Researcher: A phenylalanine sits on a helix of this site, with leucines and charged residues around it. The target is a histidine kinase-like ATPase domain protein from Geobacillus, possibly just one domain of it, and the binder is an 88-residue minibinder.

Target: MKPAAMIRTMAIMKTADILKAMDITDELAKRMGFLPRDCLFLRLATEEACTNAYEYCQKTRKLPFRIFWKIEARQLMIIVKQRGGCFSVAQTDVVNTGPRGRGLQLIAHIVDDVYVKRAGNNVLLCMCKCKKKD

Starting binder: SSKPRLSPEIVAKFIARAERHMEAVLDPEAGLTELERTSRSKSVDGFYLFIAKKGSDEAVEQLRALVEKHGPNSPTGRAVLRALEAVQ

Predicted starting complex, target first:
Amino acid sequence: MKPAAMIRTMAIMKTADILKAMDITDELAKRMGFLPRDCLFLRLATEEACTNAYEYCQKTRKLPFRIFWKIEARQLMIIVKQRGGCFSVAQTDVVNTGPRGRGLQLIAHIVDDVYVKRAGNNVLLCMCKCKKKD
Amino acid sequence: SSKPRLSPEIVAKFIARAERHMEAVLDPEAGLTELERTSRSKSVDGFYLFIAKKGSDEAVEQLRALVEKHGPNSPTGRAVLRALEAVQ
């Protein structure tokens, strides 16, 4: 078990909450010592993930959804959790699996690992970036 | 990396998103707080840098066309030029 993992979370009910979540990612990444370009790109990955979740959840009346940050010494994990969705059998499948496929292309260019998992009635998009020692 | 380059459709989508952020930043009637304005400006910079770094030569030409359309001294023109300079 890894000690000292920190978890932060917030609910996303409206588009202004997405902006707050993006700024939280940027702040956390900066505090963890990620390079400035990586901070900006992780912020962009957060925007893409939350925008995709927001569009689905608003359309299907499943707002709010939640975002989680799991902070470890060298790893930031960003998790967007929504009720329902179409990624049930595909882990990080591409463009043709639905609207989140195009966002996954951007996210896959930014993070080290991106995958989808299910927890009961919830679908989780998980994004992980490790800090390089260089 | 070995990841595929951004498709023209995705590039157009990201340009449109950057333009929507800039429109909100520049609109005095949008009612943005200073924090929201700063946040959206960072998104503009992020989208243009991402396109400049991960896009094809055609994507870079689309960015140069934006500079010509808006002018190099416009807020959009300056943001795009910063992105293009950062990858060269």
């Amino acid at each position: 078990m890894k000690p000292a993992a920190m978890i932060r979370t917030m609910a996303i009910m409206k588009t202004a909450d997405i902006l707050k979540a993006m700024d939280i990612t940027d702040e956390l990444a900066k505090r963890m010592g990620f390079l400035p370009r990586d901070c900006l790109f992780l912020r962009l990955a957060t925007e893409e993930a939350c925008t995709n979740a927001y569009e689905y959840c608003q359309k299907t009346r499943k707002l709010p959804f939640r975002i989680f940050w799991k902070i470890e010494a060298r790893q930031l994990m960003i998790i967007v959790k929504q009720r329902g969705g179409c990624f049930s059998v595909a882990q990080t499948d591409v463009v043709n699996t639905g609207p989140r496929g195009r966002g996954l292309q951007l996210i896959a260019h930014i993070v080290d690992d991106v995958y989808v998992k299910r927890a009961g009635n919830n679908v989780l998009l998980c994004m992980c970036k490790c800090k390089k020692k260089d | 990396s070995s990841k595929p380059r951004l498709s023209p459709e995705i590039v157009a989508k990201f340009i449109a998103r950057a333009e929507r952020h800039m429109e909100a930043v520049l609109d005095p009637e949008a009612g943005l707080t200073e924090l929201e304005r700063t946040s959206r400006s960072k998104s503009v910079d992020g989208f243009y840098l991402f396109i400049a770094k991960k896009g094809s030569d055609e994507a870079v030409e689309q960015l140069r066309a934006l500079v010509e359309k808006h002018g190099p001294n416009s807020p959009t023109g300056r943001a795009v030029l910063r992105a293009l300079e950062a990858v060269q």

How do they meet?

Modeller: Every structure and binding outcome here is a computed prediction, not a measurement. That phenylalanine, target F41, lies against L49, F50 and K53 on the binder's second helix. Binder F50 also reaches target L44, L106, H109 and I110, while the first helix faces target E47, E48 and R102.

Researcher: Take the best design so far as the baseline. What does the binder mutation L35->R do?

Modeller: L35, on the second helix, has no stable contact with the target. Predicted binding is unchanged. The arginine finds no lasting partner either, so the baseline keeps leucine.

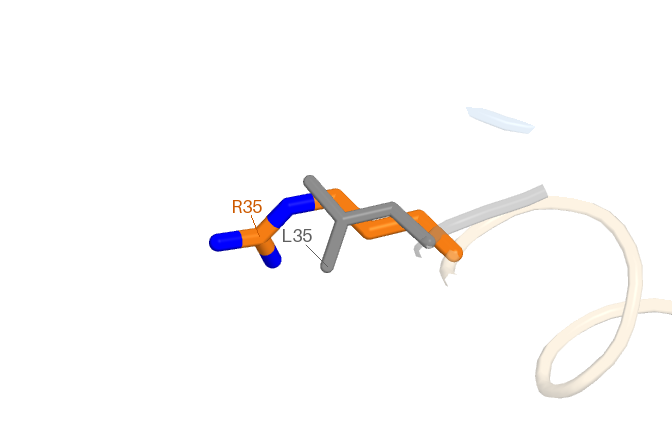
L35->R is shown with the old side chain gray and the new one orange; target residues, blue in close-ups, are too distant to appear here. Each close-up shows one of several predicted models, with close polar atoms joined by dashes; the text counts only contacts that most of the models share.

Researcher: And R5->K?

Modeller: R5 lies in the binder's opening loop, without a consistent target partner. The mutant is predicted to bind about as well, and R5 stays. Lysine preserves the charge and likewise leaves the target alone.

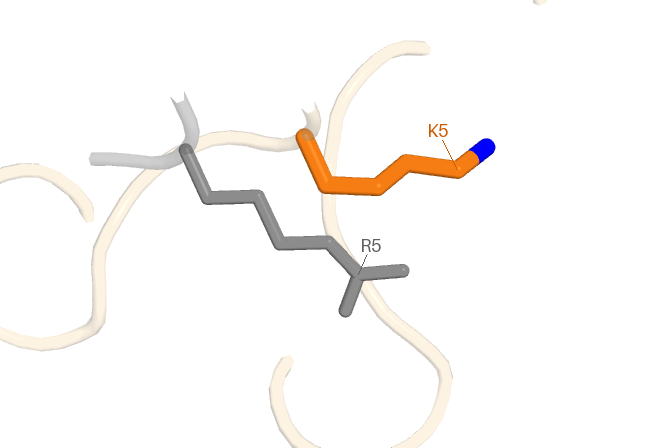
R5->K is shown with no target residue near enough to draw.

Researcher: What about F14->K/R40->F?

Modeller: F14, on the first helix, rests against target L106, and R40, on the second, against target L19. The pair gives a large predicted loss and is dropped. Both new residues keep those partners, and K14 adds a salt bridge to target E48. However, binder H21 and S43 lose their hydrogen bonds to target E47, and binder F47 leaves target L44. That wider disruption may outweigh the new bridge, though neither mutation can be blamed alone.

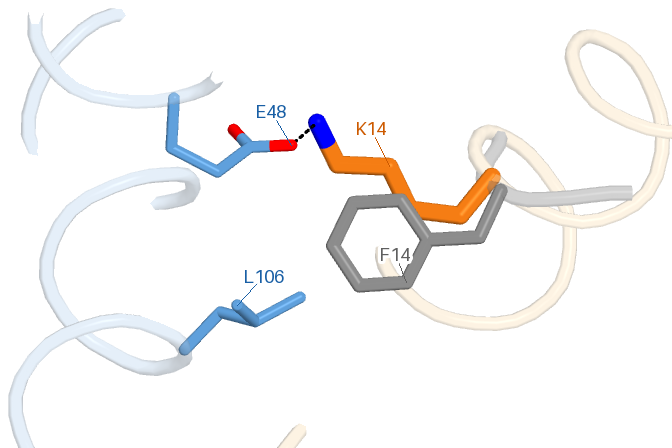
F14->K is shown with target E48 and L106.

Researcher: How does N73->D fare?

Modeller: N73 sits in a binder loop and does not steadily engage the target. Predicted binding holds level, and the baseline stands. The aspartate's added charge also has no target partner.

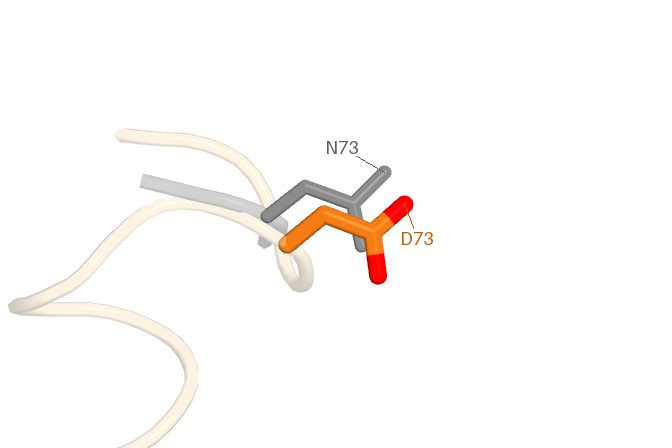
N73->D is shown with no target residue in drawing range.

Researcher: What happens with K53->E?

Modeller: K53, on the second helix, lies against target F41 and R37, bringing two positive charges together. This mutant is predicted to bind better and becomes the baseline. Glutamate retains the F41 contact and forms a salt bridge with R37. Turning repulsion into attraction probably explains the gain, even though binder K54 now sits near that arginine.

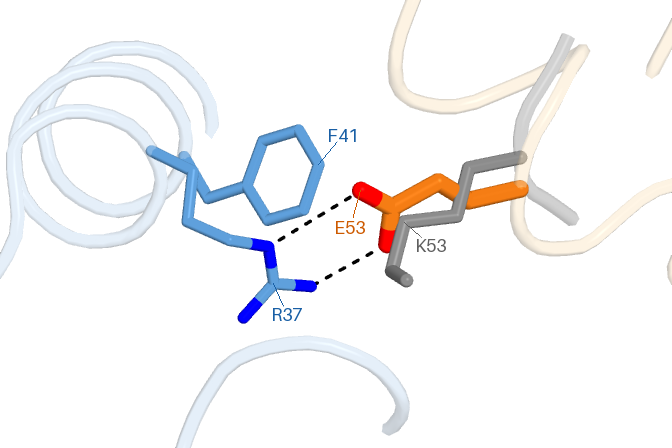
K53->E is shown with target R37 and F41.

Researcher: And E53->D at the same position?

Modeller: E53 pairs with target R37 and leans on target F41. Shortening it makes no appreciable difference to predicted binding, so glutamate stays. Aspartate keeps both interactions, and binder K54 is no longer close to R37. The negative charge seems to matter more than the exact reach.

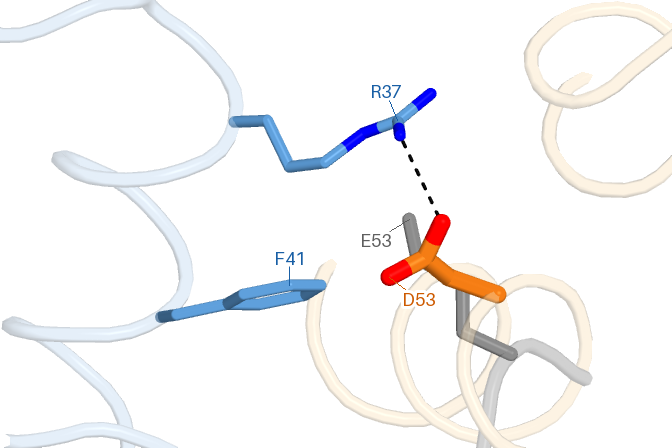
E53->D is shown beside target R37 and F41.

Researcher: What does F47->Y do?

Modeller: Binder F47, on the second helix, lies across target L44 and E47. The mutation is predicted to improve binding and is carried forward. Tyrosine preserves that packing and adds a hydrogen bond to E47, so it plausibly suits a border between nonpolar and charged surface. Nearby, binder K13 gains a salt bridge to target E48, while binder R17 trades its bridge to E47 for simple packing.

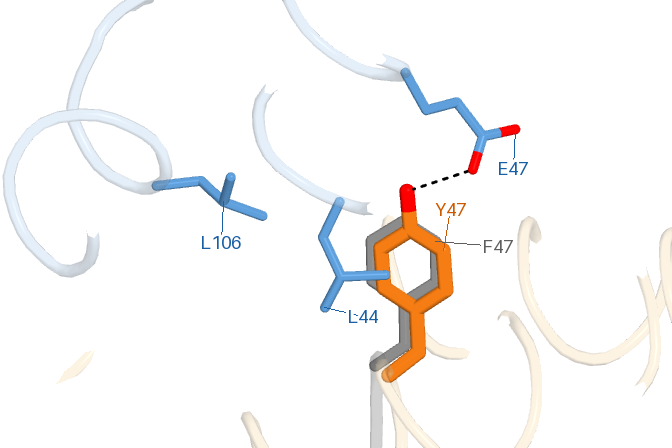
F47->Y is shown with target L44, E47 and L106.

Researcher: How does R5->K behave on this baseline?

Modeller: Binder R5 still lacks a regular target contact. Again there is no predicted gain or loss, and the mutation is left out. The lysine remains just as unengaged.

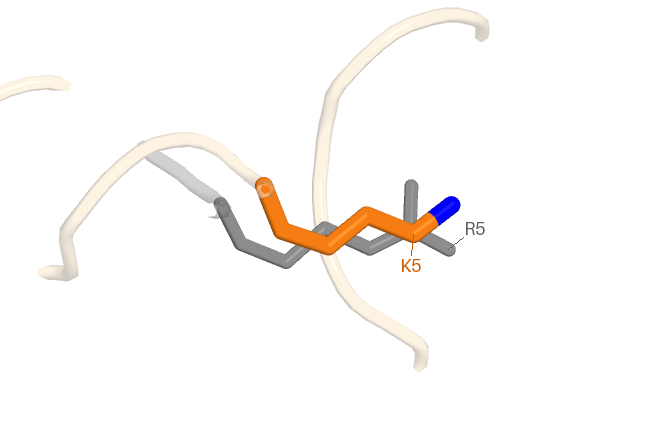
R5->K is shown without target residues, none being close enough.

Researcher: And L35->R on this baseline?

Modeller: Binder L35 now grazes target D23. Predicted binding stays about the same, so leucine remains. This time the arginine does form a salt bridge with D23. A bridge at the rim may be worth little because water competes for both charges.

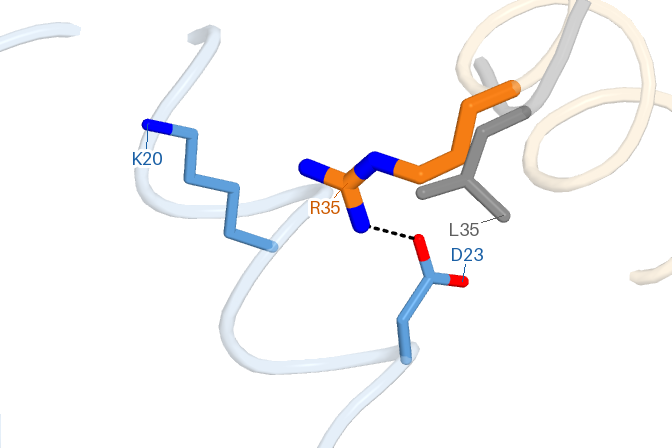
L35->R is shown with target K20 and D23.

Researcher: What about P4->L?

Modeller: P4, in the binder's opening loop, only brushes target H109. The mutation is predicted to be neutral and is not kept. Leucine makes no lasting contact, binder K3 comes off H109, and binder L49 picks up target R37. The proline appears to contribute little.

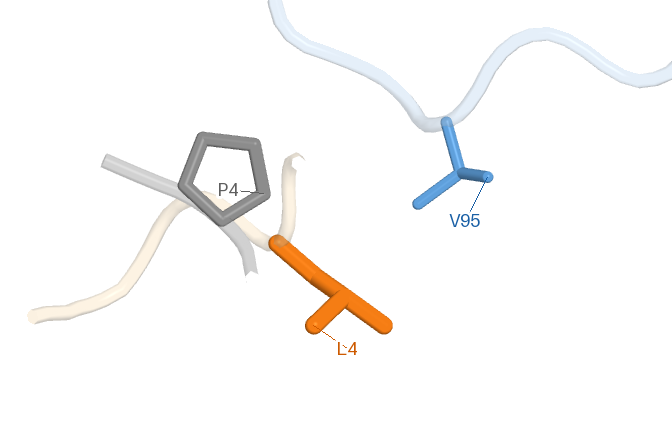
P4->L is shown with target V95.

Researcher: How does S43->D fare?

Modeller: Binder S43, on the second helix, hydrogen-bonds to target R43. The mutant is predicted to bind much like the baseline, which stands. Aspartate forms a salt bridge with R43 and touches target M22. But binder R40 now lies near the like-charged R43, binder S39 loses its backbone hydrogen bond to it, and binder E36 and S39 leave target L19. These effects may cancel.

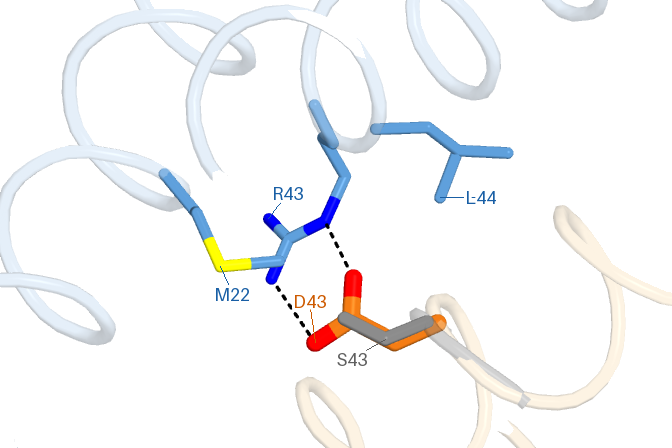
S43->D is shown with target M22, R43 and L44.

Researcher: And S43->Y?

Modeller: This replaces the same serine, with its hydrogen bond to target R43. It is predicted to impair binding severely and is discarded. Tyrosine presses against target L19, M22 and R43, and hydrogen-bonds to target D23 and the L19 backbone. Meanwhile binder E36 and S39 lose L19, and binder R17 loses target E47. The ring is probably too bulky here, making its own contacts at the expense of the overall fit.

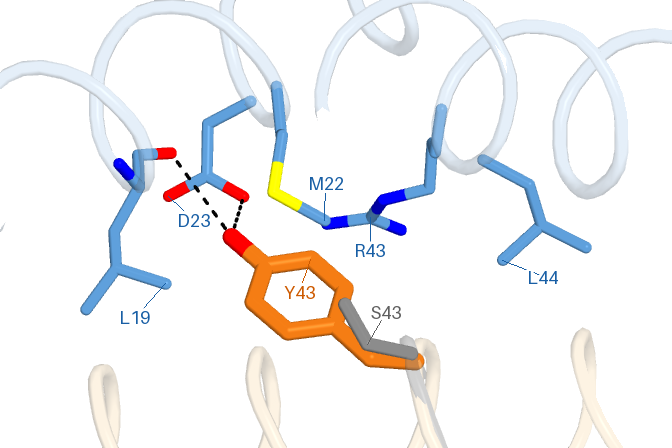
S43->Y is shown among target L19, M22, D23, R43 and L44.

Researcher: What comes of F14->Y/L49->P?

Modeller: Binder F14 touches target L106, and L49, on the second helix, touches target F41. Predicted binding is essentially unchanged, and neither mutation is adopted. Y14 keeps L106 and hydrogen-bonds to target E48, whereas P49 hardly reaches F41. Binder E53 also loses F41, and binder S43 its bond to target R43, while binder L6 and K54 gain contacts. Proline tends to strain a helix, so a cost there could mask a benefit from tyrosine, but the pair cannot establish that.

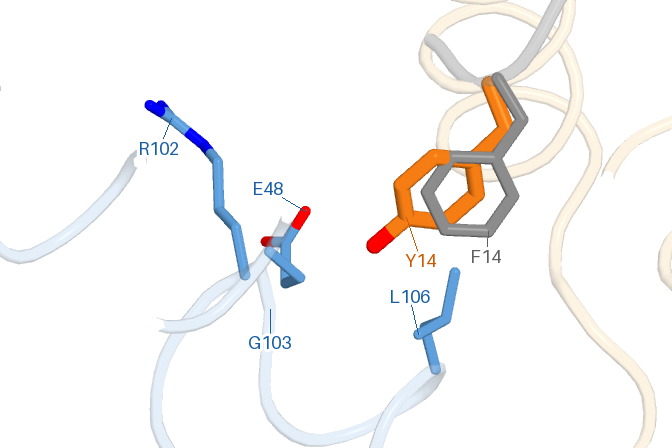
F14->Y is shown with target E48, R102, G103 and L106.

Researcher: What about S39->D/G46->Y?

Modeller: Both are on the binder's second helix. S39 hydrogen-bonds to target D23 and R43 and touches target L19, while G46 skims target L40, F41 and L44. The mutant is predicted to bind far worse and is set aside. It cannot be placed reliably on the target, so there are no contacts to explain the loss. Aspartate might repel D23, and tyrosine might not fit where glycine sits.

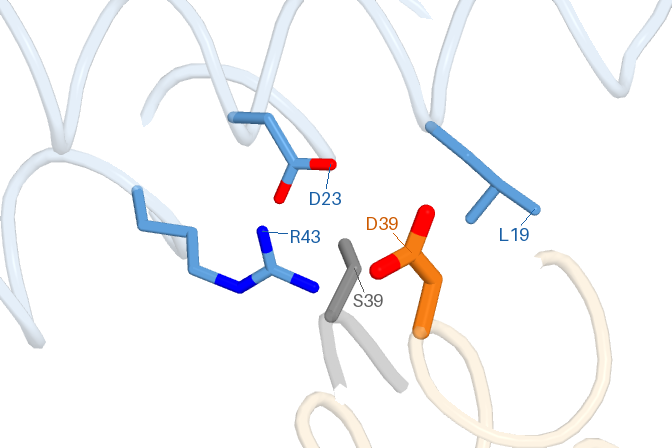
S39->D is shown with target L19, D23 and R43.

Researcher: And E36->V/S39->K?

Modeller: Binder E36 rests on target L19, one helical turn from S39 and its bonds to target D23 and R43. The result is a predicted loss, so the baseline holds. Valine has no stable contact. Lysine touches D23 but lacks the serine's hydrogen bonds and brings positive charge near R43. Either change could be responsible.

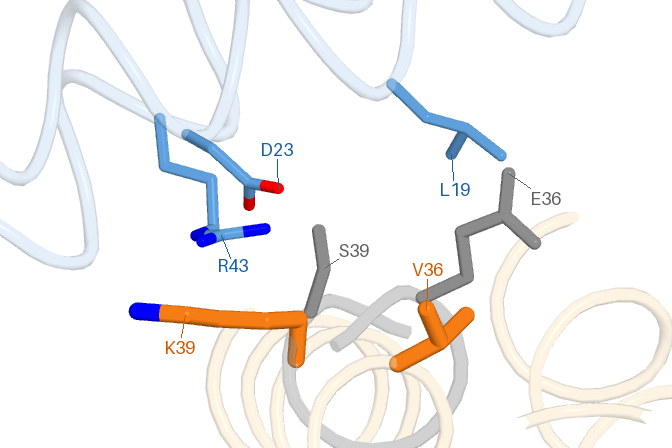
E36->V/S39->K is shown with target L19, D23 and R43.

Researcher: What does L35->E/S39->H do?

Modeller: Binder L35 lightly touches target D23, and S39 links D23 with target R43. This pair is predicted to impair binding and is not retained. Glutamate finds no steady partner. Histidine keeps a hydrogen bond to D23 and the backbone bond to R43, but the side-chain bond to R43 goes, as does the contact of binder E36 with target L19. Serine may fit best between those partners, though it is never replaced alone.

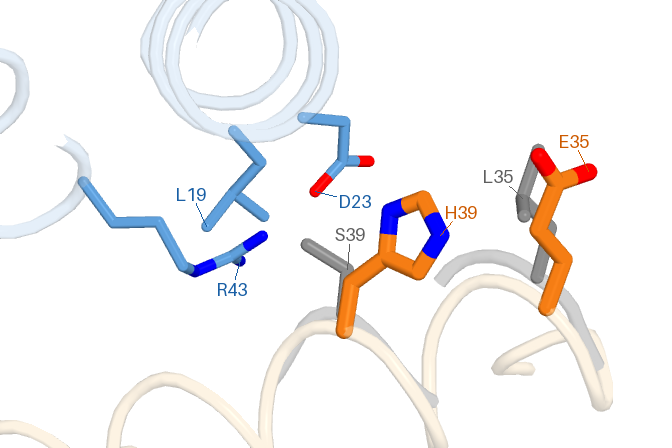
L35->E/S39->H is shown with target L19, D23 and R43.

Researcher: How does F14->S/S43->A fare?

Modeller: Binder F14 lies against target L106, and binder S43 hydrogen-bonds to target R43. Together the mutations bring a predicted gain, and the mutant becomes the baseline. S14 only grazes L106, and A43 just reaches target M22 and L44. Binder I10, L49 and K54 gain packing against target Q105, R37 and F41 respectively, while binder K3, R17 and S39 lose some. Smaller side chains may let the helices settle differently, but the contacts offer no clear explanation, and neither mutation earns the credit alone.

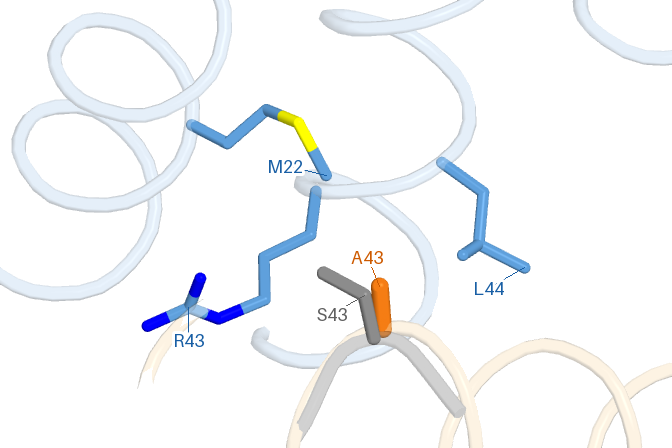
S43->A is shown with target M22, R43 and L44.

Researcher: Which design is best overall?

Modeller: The one carrying F14->S/S43->A/F47->Y/K53->E. It is predicted to bind far better than the start, and its interface is modelled with confidence.

Final binder: SSKPRLSPEIVAKSIARAERHMEAVLDPEAGLTELERTSRSKAVDGYYLFIAEKGSDEAVEQLRALVEKHGPNSPTGRAVLRALEAVQ

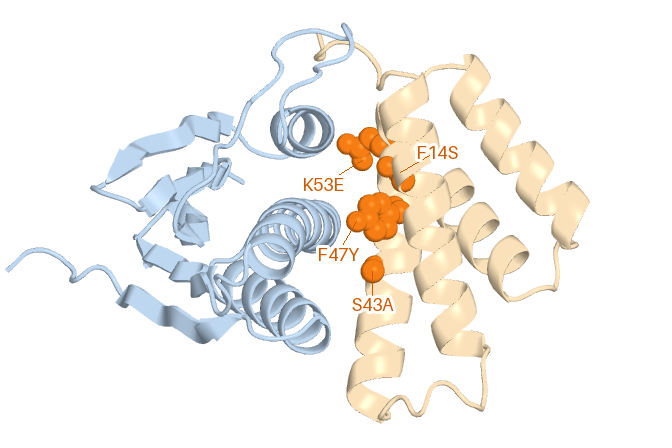
The final complex is shown with the target pale blue, the binder pale orange and the side chains that differ from the start as orange spheres.

Researcher: So what does this target want from a binder?

Modeller: The predictions favor a second helix that lays aromatic rings on the nonpolar patch and matches the charges around it. Binder F50 is central, against target F41, L44 and L106, although no mutant tests it. The clearest preferences are tyrosine at binder position 47, which both packs and hydrogen-bonds to target E47, and an acidic residue at binder position 53, facing target R37. On the first helix, binder K13, R17 and H21 supply partners for target E48 and E47.

Where the second helix passes target D23 and R43, the predictions favor small side chains: serine at binder position 39 and alanine at 43. Glycine at binder position 46 is worth keeping, and 14 need not be aromatic, though all four of these readings rest on paired mutations. The predictions argue against a bulky ring at binder position 43 or a positive charge at 53, and they give little reward for a new salt bridge that sits at the rim or displaces existing contacts.